# Mutations in a minibinder against a PepSY-like beta-lactamase inhibitor

The target was a PepSY-like beta-lactamase inhibitor from Flavobacterium.

Target sequence: MEKITLLIICFLVISCQKQSNNESLLEKENTFLKKKNDSLKTRLKIANDSLHVLKGQFSWYDSEYDNVDFKKKGIKDPEKFITDGLRSKPELIPIKGVLGGTISFGQIQLLGNKYLIAYYDDGHIEGKSIYQYKLNDSGKLEFKIVGSE

Starting binder sequence: DDDDVVDDVIEFIQRNQEQLEVLIQIVKKNDIDDDFKKELKKIVIFVFKRLQRVFDRILDVLDDDDDDDDFREDIKERIQQLENLLRALLKLLS

A model of the two together, with the target as the first chain:
Amino acid sequence: MEKITLLIICFLVISCQKQSNNESLLEKENTFLKKKNDSLKTRLKIANDSLHVLKGQFSWYDSEYDNVDFKKKGIKDPEKFITDGLRSKPELIPIKGVLGGTISFGQIQLLGNKYLIAYYDDGHIEGKSIYQYKLNDSGKLEFKIVGSE
Amino acid sequence: DDDDVVDDVIEFIQRNQEQLEVLIQIVKKNDIDDDFKKELKKIVIFVFKRLQRVFDRILDVLDDDDDDDDFREDIKERIQQLENLLRALLKLLS
């Protein structure tokens, strides 16, 4: 009787402690996972914010410094003014289309306040050139090829 | 997510590597004037300084990660390759 009662008590204590330990381990794991998730969200935000800064900082054209002369002359959007000006002059493309294709400008990347690189193609052939651009005294854009690839 | 940010960084680096390679090719293959060299050199230096600051921050965030992730090392290698292209272009413009 005493020996059987003691065994039953020991078995109940061991089972209760095992259940309590499992609940404590799950609670600790849940707390750890939440902290890890919060840390990952913070690091992801920092990395994403750094990427947005990188995209802005790795610009070959600086809208704070490179547009000053154009804005002084009353041009509200110098980047658009310059790119639209070049796109309106397909005769400045140094190659001609082939197989009935019409050569036209694609991507244009401004390089500071005096230069740009322009890509052009007709769907069959492609090329790219660096142009010098400037605003003349009459307020018109002038373009000159510097080099081509 | 971490994968989306990593992919965006890789794409950004790749796009700018392509642009730098085109600039290097044009500078090598054409008789470019000194005024263009001087102006492009100023732009490249300005871009390089900004790039270094931002990439250092990105690498610090990635280096603090508890996970051993091969993506961090891949990004480090890609950043180094981009910086090597920038240095090569600066040498051509000297």

All structures and binding effects described here were predicted by computation, and none was measured.

## Val22Tyr, Ile26Tyr and Val54Ser

With tyrosine in place of the binder's Val22 and Ile26 and serine in place of Val54, predicted binding was essentially unchanged. In the first helix, Tyr22 kept its hold on target Ile117 and Lys128 and reached Ile130 and Glu149, while Tyr26 lost that glutamate. In the second, Ser54 added a hydrogen bond to target Gln57. Gains and losses may have cancelled, and the starting sequence remained the working design.

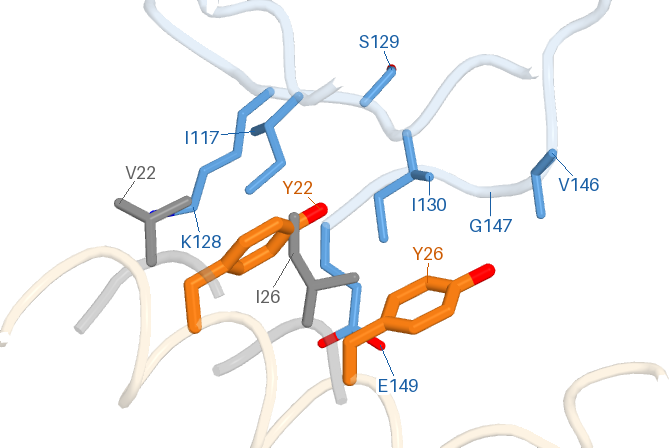
Tyrosine in place of Val22 and Ile26 near target Ile117, Lys128, Ile130 and Glu149, with old side chains gray, new ones orange and target residues blue. In every panel, a dashed line is a polar contact in that particular model; the text follows the consensus of the predictions, so the two can differ.

## Val22Ser and Ile43Ala

Serine in place of Val22 and alanine in place of Ile43 weakened predicted binding. Binder position 22 lost target Ile117, and position 43 kept Leu111 but lost Trp60 and Gly112. Both mutations removed nonpolar bulk, which probably left these hydrophobic target residues less well covered. Neither was kept.

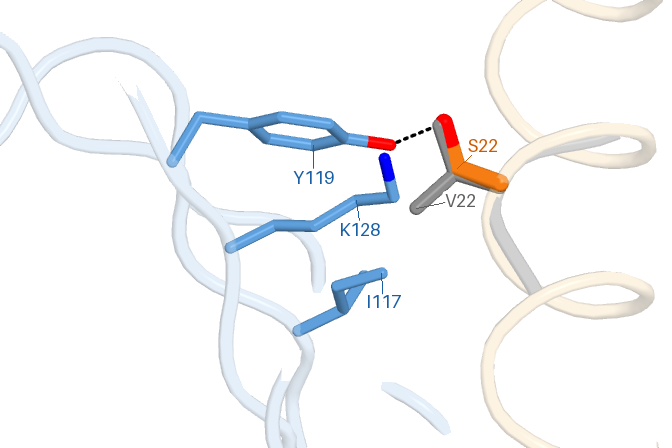
Serine in place of Val22, beside target Ile117, Tyr119 and Lys128.

## Arg15Phe and Val47Tyr

Predicted binding was stronger with phenylalanine in place of Arg15 and tyrosine in place of Val47. Arg15 had lacked a stable partner, whereas Phe15 lay against target Gln109. Val47 had met target Phe58 and Trp60; Tyr47 stretched along the loop from Phe58 to Asp62, reached Gly112, and hydrogen-bonded to Asp66 and the Asp62 backbone. A ring with a polar tip plausibly suited this aromatic and acidic site, although the two effects were not separated. This variant became the working design.

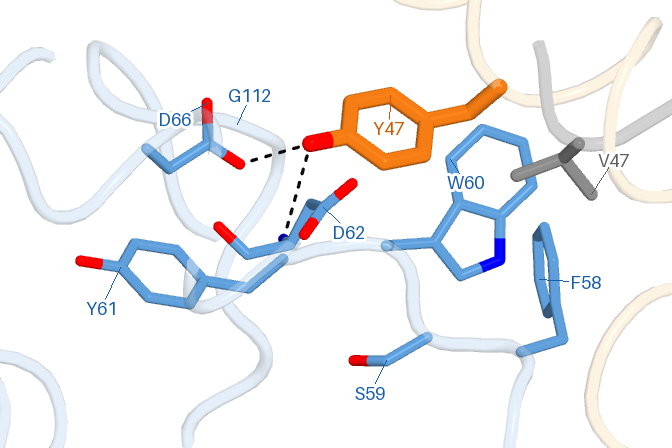
Tyrosine in place of Val47, with target Phe58 through Asp62, Asp66 and Gly112.

## Asn30Leu and Val61Ser

Leucine in place of Asn30, together with serine in place of Val61, made predicted binding much weaker. In the binder's connecting loop, Leu30 still met target Gly147 but could not reproduce the amide's hydrogen bond to the Ser148 backbone. Val61 had rested on target Ala47, Ser50 and Leu51, whereas serine only grazed that helix. Either loss could have mattered, and both mutations were discarded.

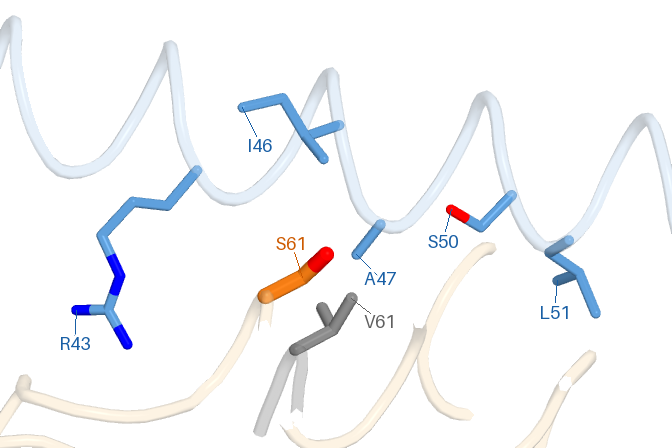
Serine in place of Val61, near target Arg43, Ala47, Ser50 and Leu51.

## Phe15Tyr, Lys29Leu and Leu51Val

A variant with tyrosine in place of Phe15, leucine in place of Lys29 and valine in place of Leu51 had weaker predicted binding. The binder shifted, Tyr15 only brushed target Gln109, and the shorter Val51 lost target Phe58. Uncharged Leu29 gave up the salt bridge to target Glu149. These losses could not be weighed separately, and the working design stood.

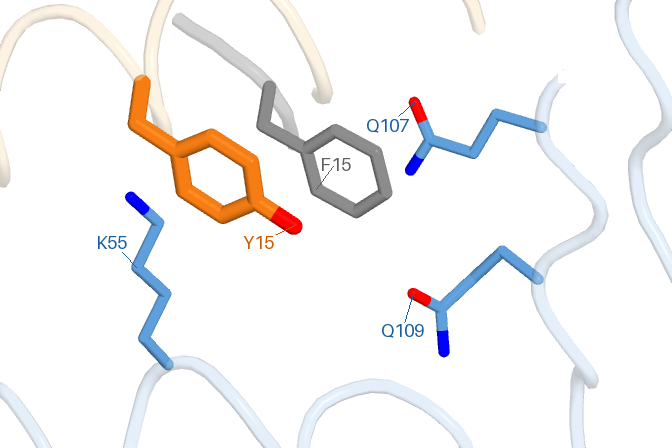
Tyrosine in place of Phe15, near target Lys55, Gln107 and Gln109.

## Phe12Trp and Tyr47His

Predicted binding weakened with tryptophan in place of Phe12 and histidine in place of Tyr47. Trp12 retained target Lys55 and Phe58 and added Leu54. His47 hydrogen-bonded to the target backbone at Phe58 and Ser59 but lost the rest of the loop and Asp66. Its shorter reach seemed the likelier cause, and the pair was dropped.

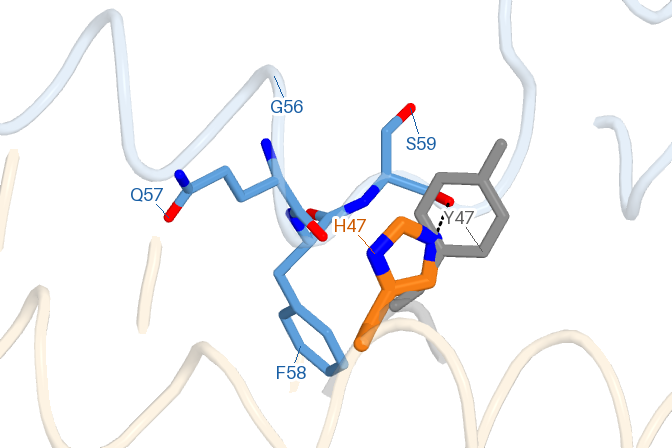
Histidine in place of Tyr47 near target Phe58 and Ser59, with the old binder superposed on the new pose.

## Asp2Ser, Asp8His and Tyr47Ala

Serine in place of Asp2, histidine in place of Asp8 and alanine in place of Tyr47 gave weaker predicted binding. The binder repositioned, with Ser2 still against target Leu44. His8 met target Leu51 but forfeited the aspartate's salt bridge to Lys55. Ala47 retained only target Phe58 and Trp60, without hydrogen bonds. Both sets of lost polar contacts may have contributed, and no mutation was retained.

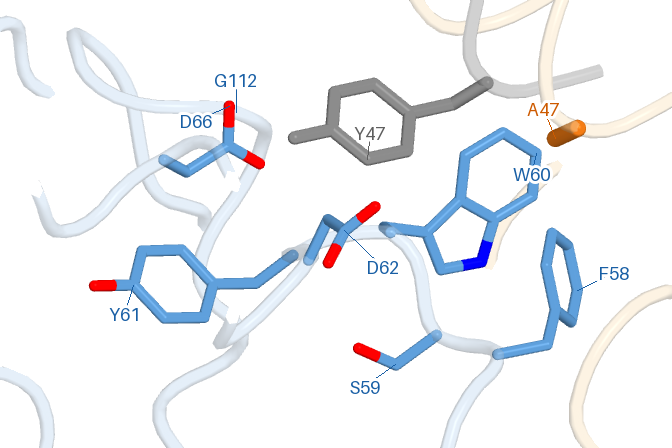
Alanine in place of Tyr47, with target Phe58 through Asp62, Asp66 and Gly112.

## Phe12Lys, Phe15Tyr and Gln19Met

Lysine in place of Phe12, tyrosine in place of Phe15 and methionine in place of Gln19 left predicted binding about level. In a shifted pose, Lys12 lost target Lys55 and Phe58. However, Tyr15 hydrogen-bonded to target Gln107 and Gln109, and Met19 extended beyond Gln109 to the hydrophobic Trp60 and Ile117. These gains perhaps offset the missing ring at position 12. The working design was unchanged.

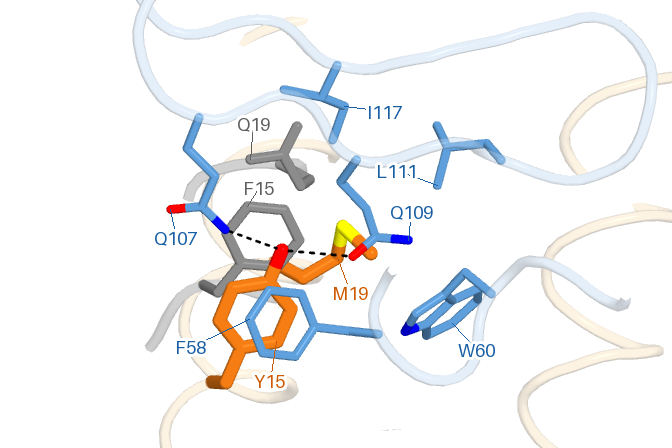
Methionine in place of Gln19 and tyrosine in place of Phe15, near target Trp60, Gln107, Gln109 and Ile117.

## Ile13Leu, Tyr47Phe and Leu51Val

With leucine in place of Ile13, phenylalanine in place of Tyr47 and valine in place of Leu51, predicted binding was weaker. Position 13 had no lasting target contact before or after. The binder moved, and Phe47, lacking the hydroxyl, kept only target Ser59 and Trp60, while Val51 lost target Phe58. A ring alone appeared insufficient at position 47, though the valine confounded that reading. The variant was set aside.

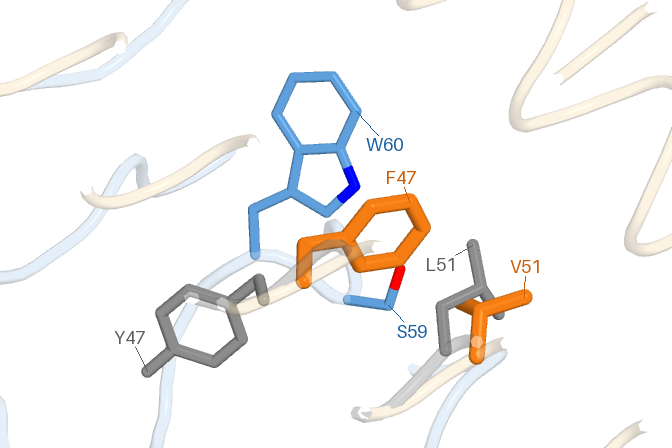
Phenylalanine in place of Tyr47 and valine in place of Leu51 near target Ser59 and Trp60, with the old binder superposed on the new pose.

## Asn30Phe, Ile32Leu and Phe48Ala

Phenylalanine in place of Asn30, leucine in place of Ile32 and alanine in place of Phe48 made predicted binding far weaker. Phe30 stayed against target Gly147 without the Ser148 hydrogen bond, Leu32 loosened from target Val146, and Ala48 lost a marginal contact with target Trp60. The echo of the Leu30 variant suggested that the asparagine mattered, although removing Phe48 might also have disturbed the binder's own packing. None was carried forward.

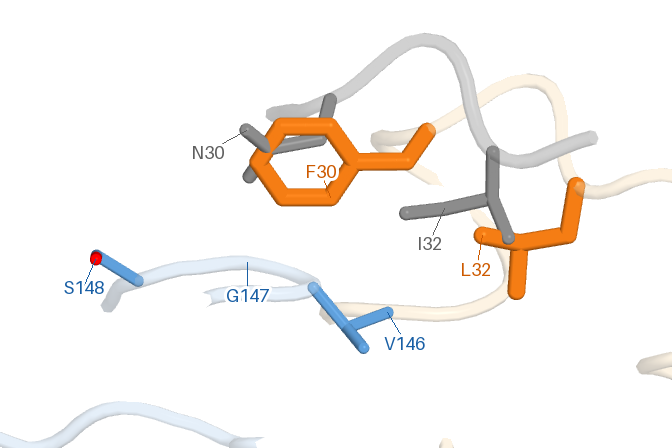
Phenylalanine in place of Asn30 and leucine in place of Ile32, beside target Val146, Gly147 and Ser148.

## Leu51Ile and Arg57Ile

Isoleucine in place of both Leu51 and Arg57 produced weaker predicted binding. Binder position 57 exchanged target Leu54 for Ala47, and position 51 lost target Phe58. As with valine, branching next to the backbone may have prevented residue 51 from reaching that ring. The working design was kept.

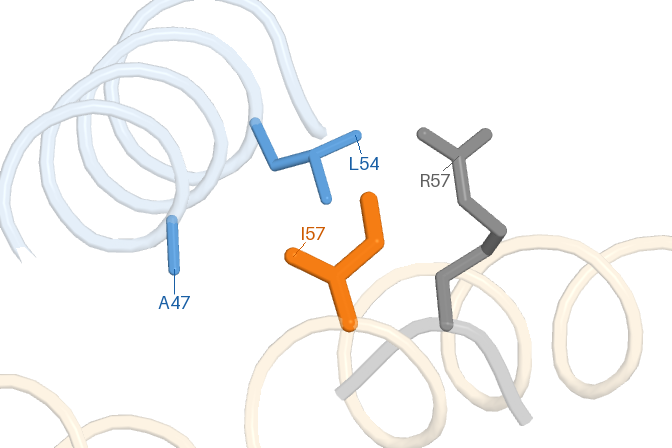
Isoleucine in place of Arg57, near target Ala47 and Leu54.

## Glu18Val, Leu23Ile and Val44Tyr

Predicted binding was much weaker with valine in place of Glu18, isoleucine in place of Leu23 and tyrosine in place of Val44. Val18 lost a faint contact with target Tyr119, and Ile23 held target Leu111 and Ile117 but not Ile130. Tyr44 pressed against target Trp60, which valine had only skimmed. The larger ring may have driven an accompanying shift of the binder, but the contacts did not clearly explain so large a loss. The variant was dropped.

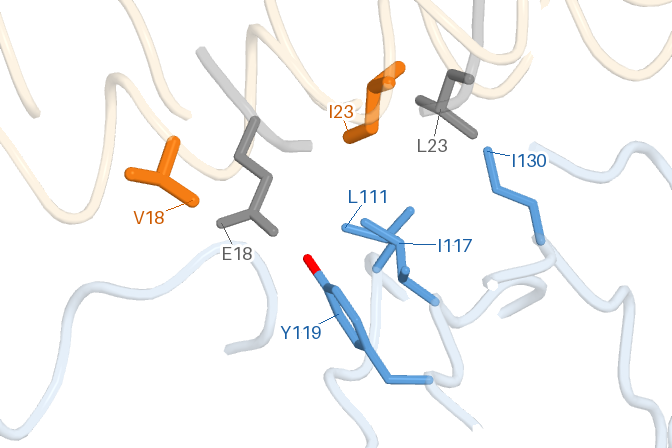
Isoleucine in place of Leu23 and valine in place of Glu18, near target Leu111, Ile117, Tyr119 and Ile130.

## Asp1Ser, Gln19Val and Arg57Val

Serine in place of Asp1 and valine in place of both Gln19 and Arg57 strengthened predicted binding. Ser1 lost a slight contact with target Asn48, and Val57 lay against target Leu54 as arginine had. Position 19 switched from target Gln109 to Trp60. Nonpolar side chains plausibly suited the tryptophan and leucine, but no mutation could be credited alone. All three entered the working design.

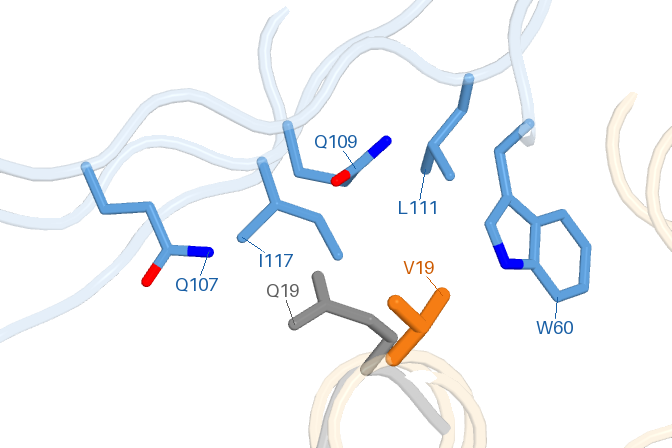
Valine in place of Gln19, near target Trp60, Gln109, Leu111 and Ile117.

## Val5Asn, Leu20Ser and Arg50Asn

Asparagine in place of Val5 and Arg50, with serine in place of Leu20, weakened predicted binding. Asn5 kept target Leu44 and Asn48 and gained a hydrogen bond to the latter. Ser20, however, largely withdrew from target Trp60, and Asn50 kept target Phe58 but lost the salt bridge to Asp62. The lost packing and charge pairing probably outweighed the new bond, and the variant was not adopted.

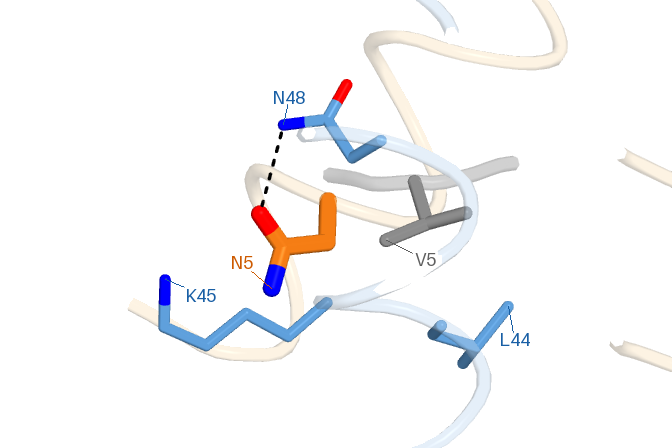
Asparagine in place of Val5, near target Leu44, Lys45 and Asn48.

## Gln25Ser and Val61Tyr

Little changed in predicted binding with serine in place of Gln25 and tyrosine in place of Val61. Position 25 traded a hydrogen bond to target Lys128 for one to Glu149. Tyr61 rested on target Ala47 as valine had, so its extra bulk apparently offered little. The working design stood.

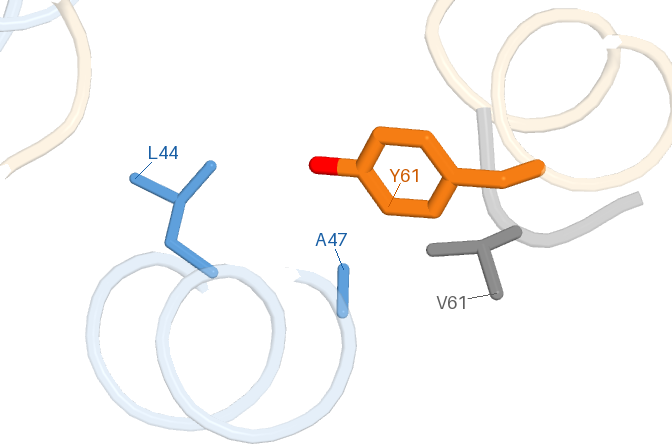
Tyrosine in place of Val61, beside target Leu44 and Ala47.

## Phe12Glu and Phe15Asp

Glutamate in place of Phe12 and aspartate in place of Phe15 led to weaker predicted binding. Glu12 kept target Phe58 but lost Lys55, despite their opposite charges. Asp15 lost target Trp60 and Gln109, both of which the ring had touched in the working design. Carboxylates probably made poor neighbors for these aromatic surfaces, and neither was kept.

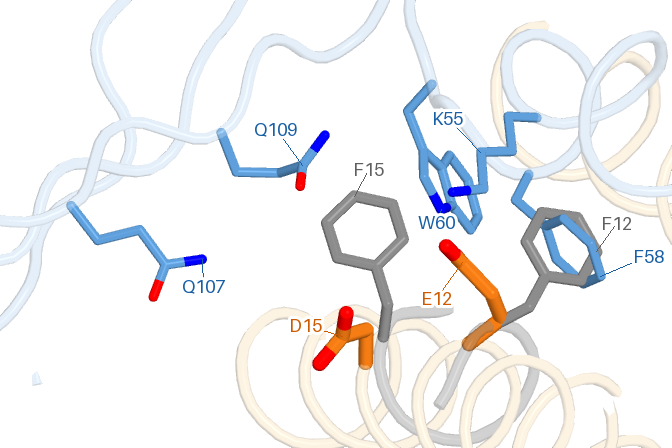
Glutamate in place of Phe12 and aspartate in place of Phe15, near target Lys55, Phe58, Trp60 and Gln109.

## Leu23Phe and Ile26Gly

Predicted binding was weaker with phenylalanine in place of Leu23 and glycine in place of Ile26. The binder shifted, and Phe23 exchanged target Ile117 for Tyr115. Ile26 had bridged the target strands at Lys128 to Ile130 and Gly147 to Glu149, whereas glycine scarcely reached Val146 and Gly147. Glycine likely left a gap and may also have loosened the helix. The pair was discarded.

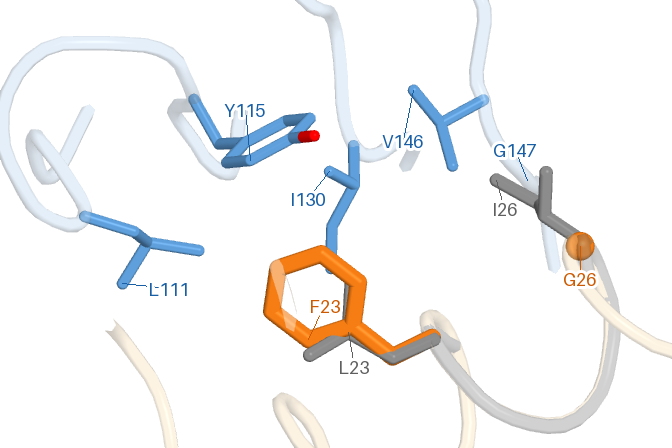
Glycine in place of Ile26 and phenylalanine in place of Leu23 near target Leu111, Tyr115, Ile130 and Gly147, with the old binder superposed on the new pose.

## The final design

The best design carried Ser1, Phe15, Val19, Tyr47 and Val57. Its predicted binding was stronger than that of the starting binder, and its interface was modelled with confidence.

Final binder sequence: SDDDVVDDVIEFIQFNQEVLEVLIQIVKKNDIDDDFKKELKKIVIFYFKRLQRVFDVILDVLDDDDDDDDFREDIKERIQQLENLLRALLKLLS

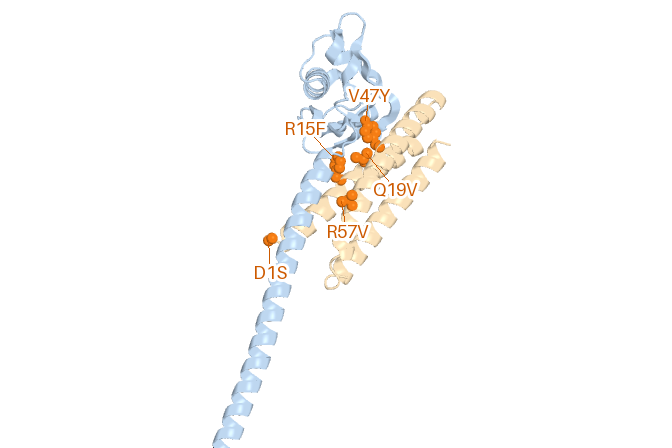
The final complex, with the target pale blue, the binder pale orange and side chains that differ from the start as orange spheres.

## What the target favored

Because mutations were always combined, each preference remained an inference. Along the target's loop from Phe58 to Asp62, the predictions favored tyrosine at binder position 47, for its reach and hydrogen bonds, with leucine at 51 and a positive charge at 50. Around target Trp60, they favored an aromatic ring at binder position 15 and nonpolar side chains at 19 and 20.

On the target's strands, they favored leucine at binder position 23, hydrophobic bulk at 22, 26 and 43, lysine at 29 opposite Glu149, and asparagine at 30 to bond with the Ser148 backbone. Valines at binder positions 57 and 61 suited the target's long helix.

The predictions argued against nonpolar replacements for binder Asn30, any tested substitute for Tyr47 or Leu23, valine or isoleucine at 51, paired acids at 12 and 15, and serine, alanine or glycine at the hydrophobic positions 20, 22, 26, 43 and 61.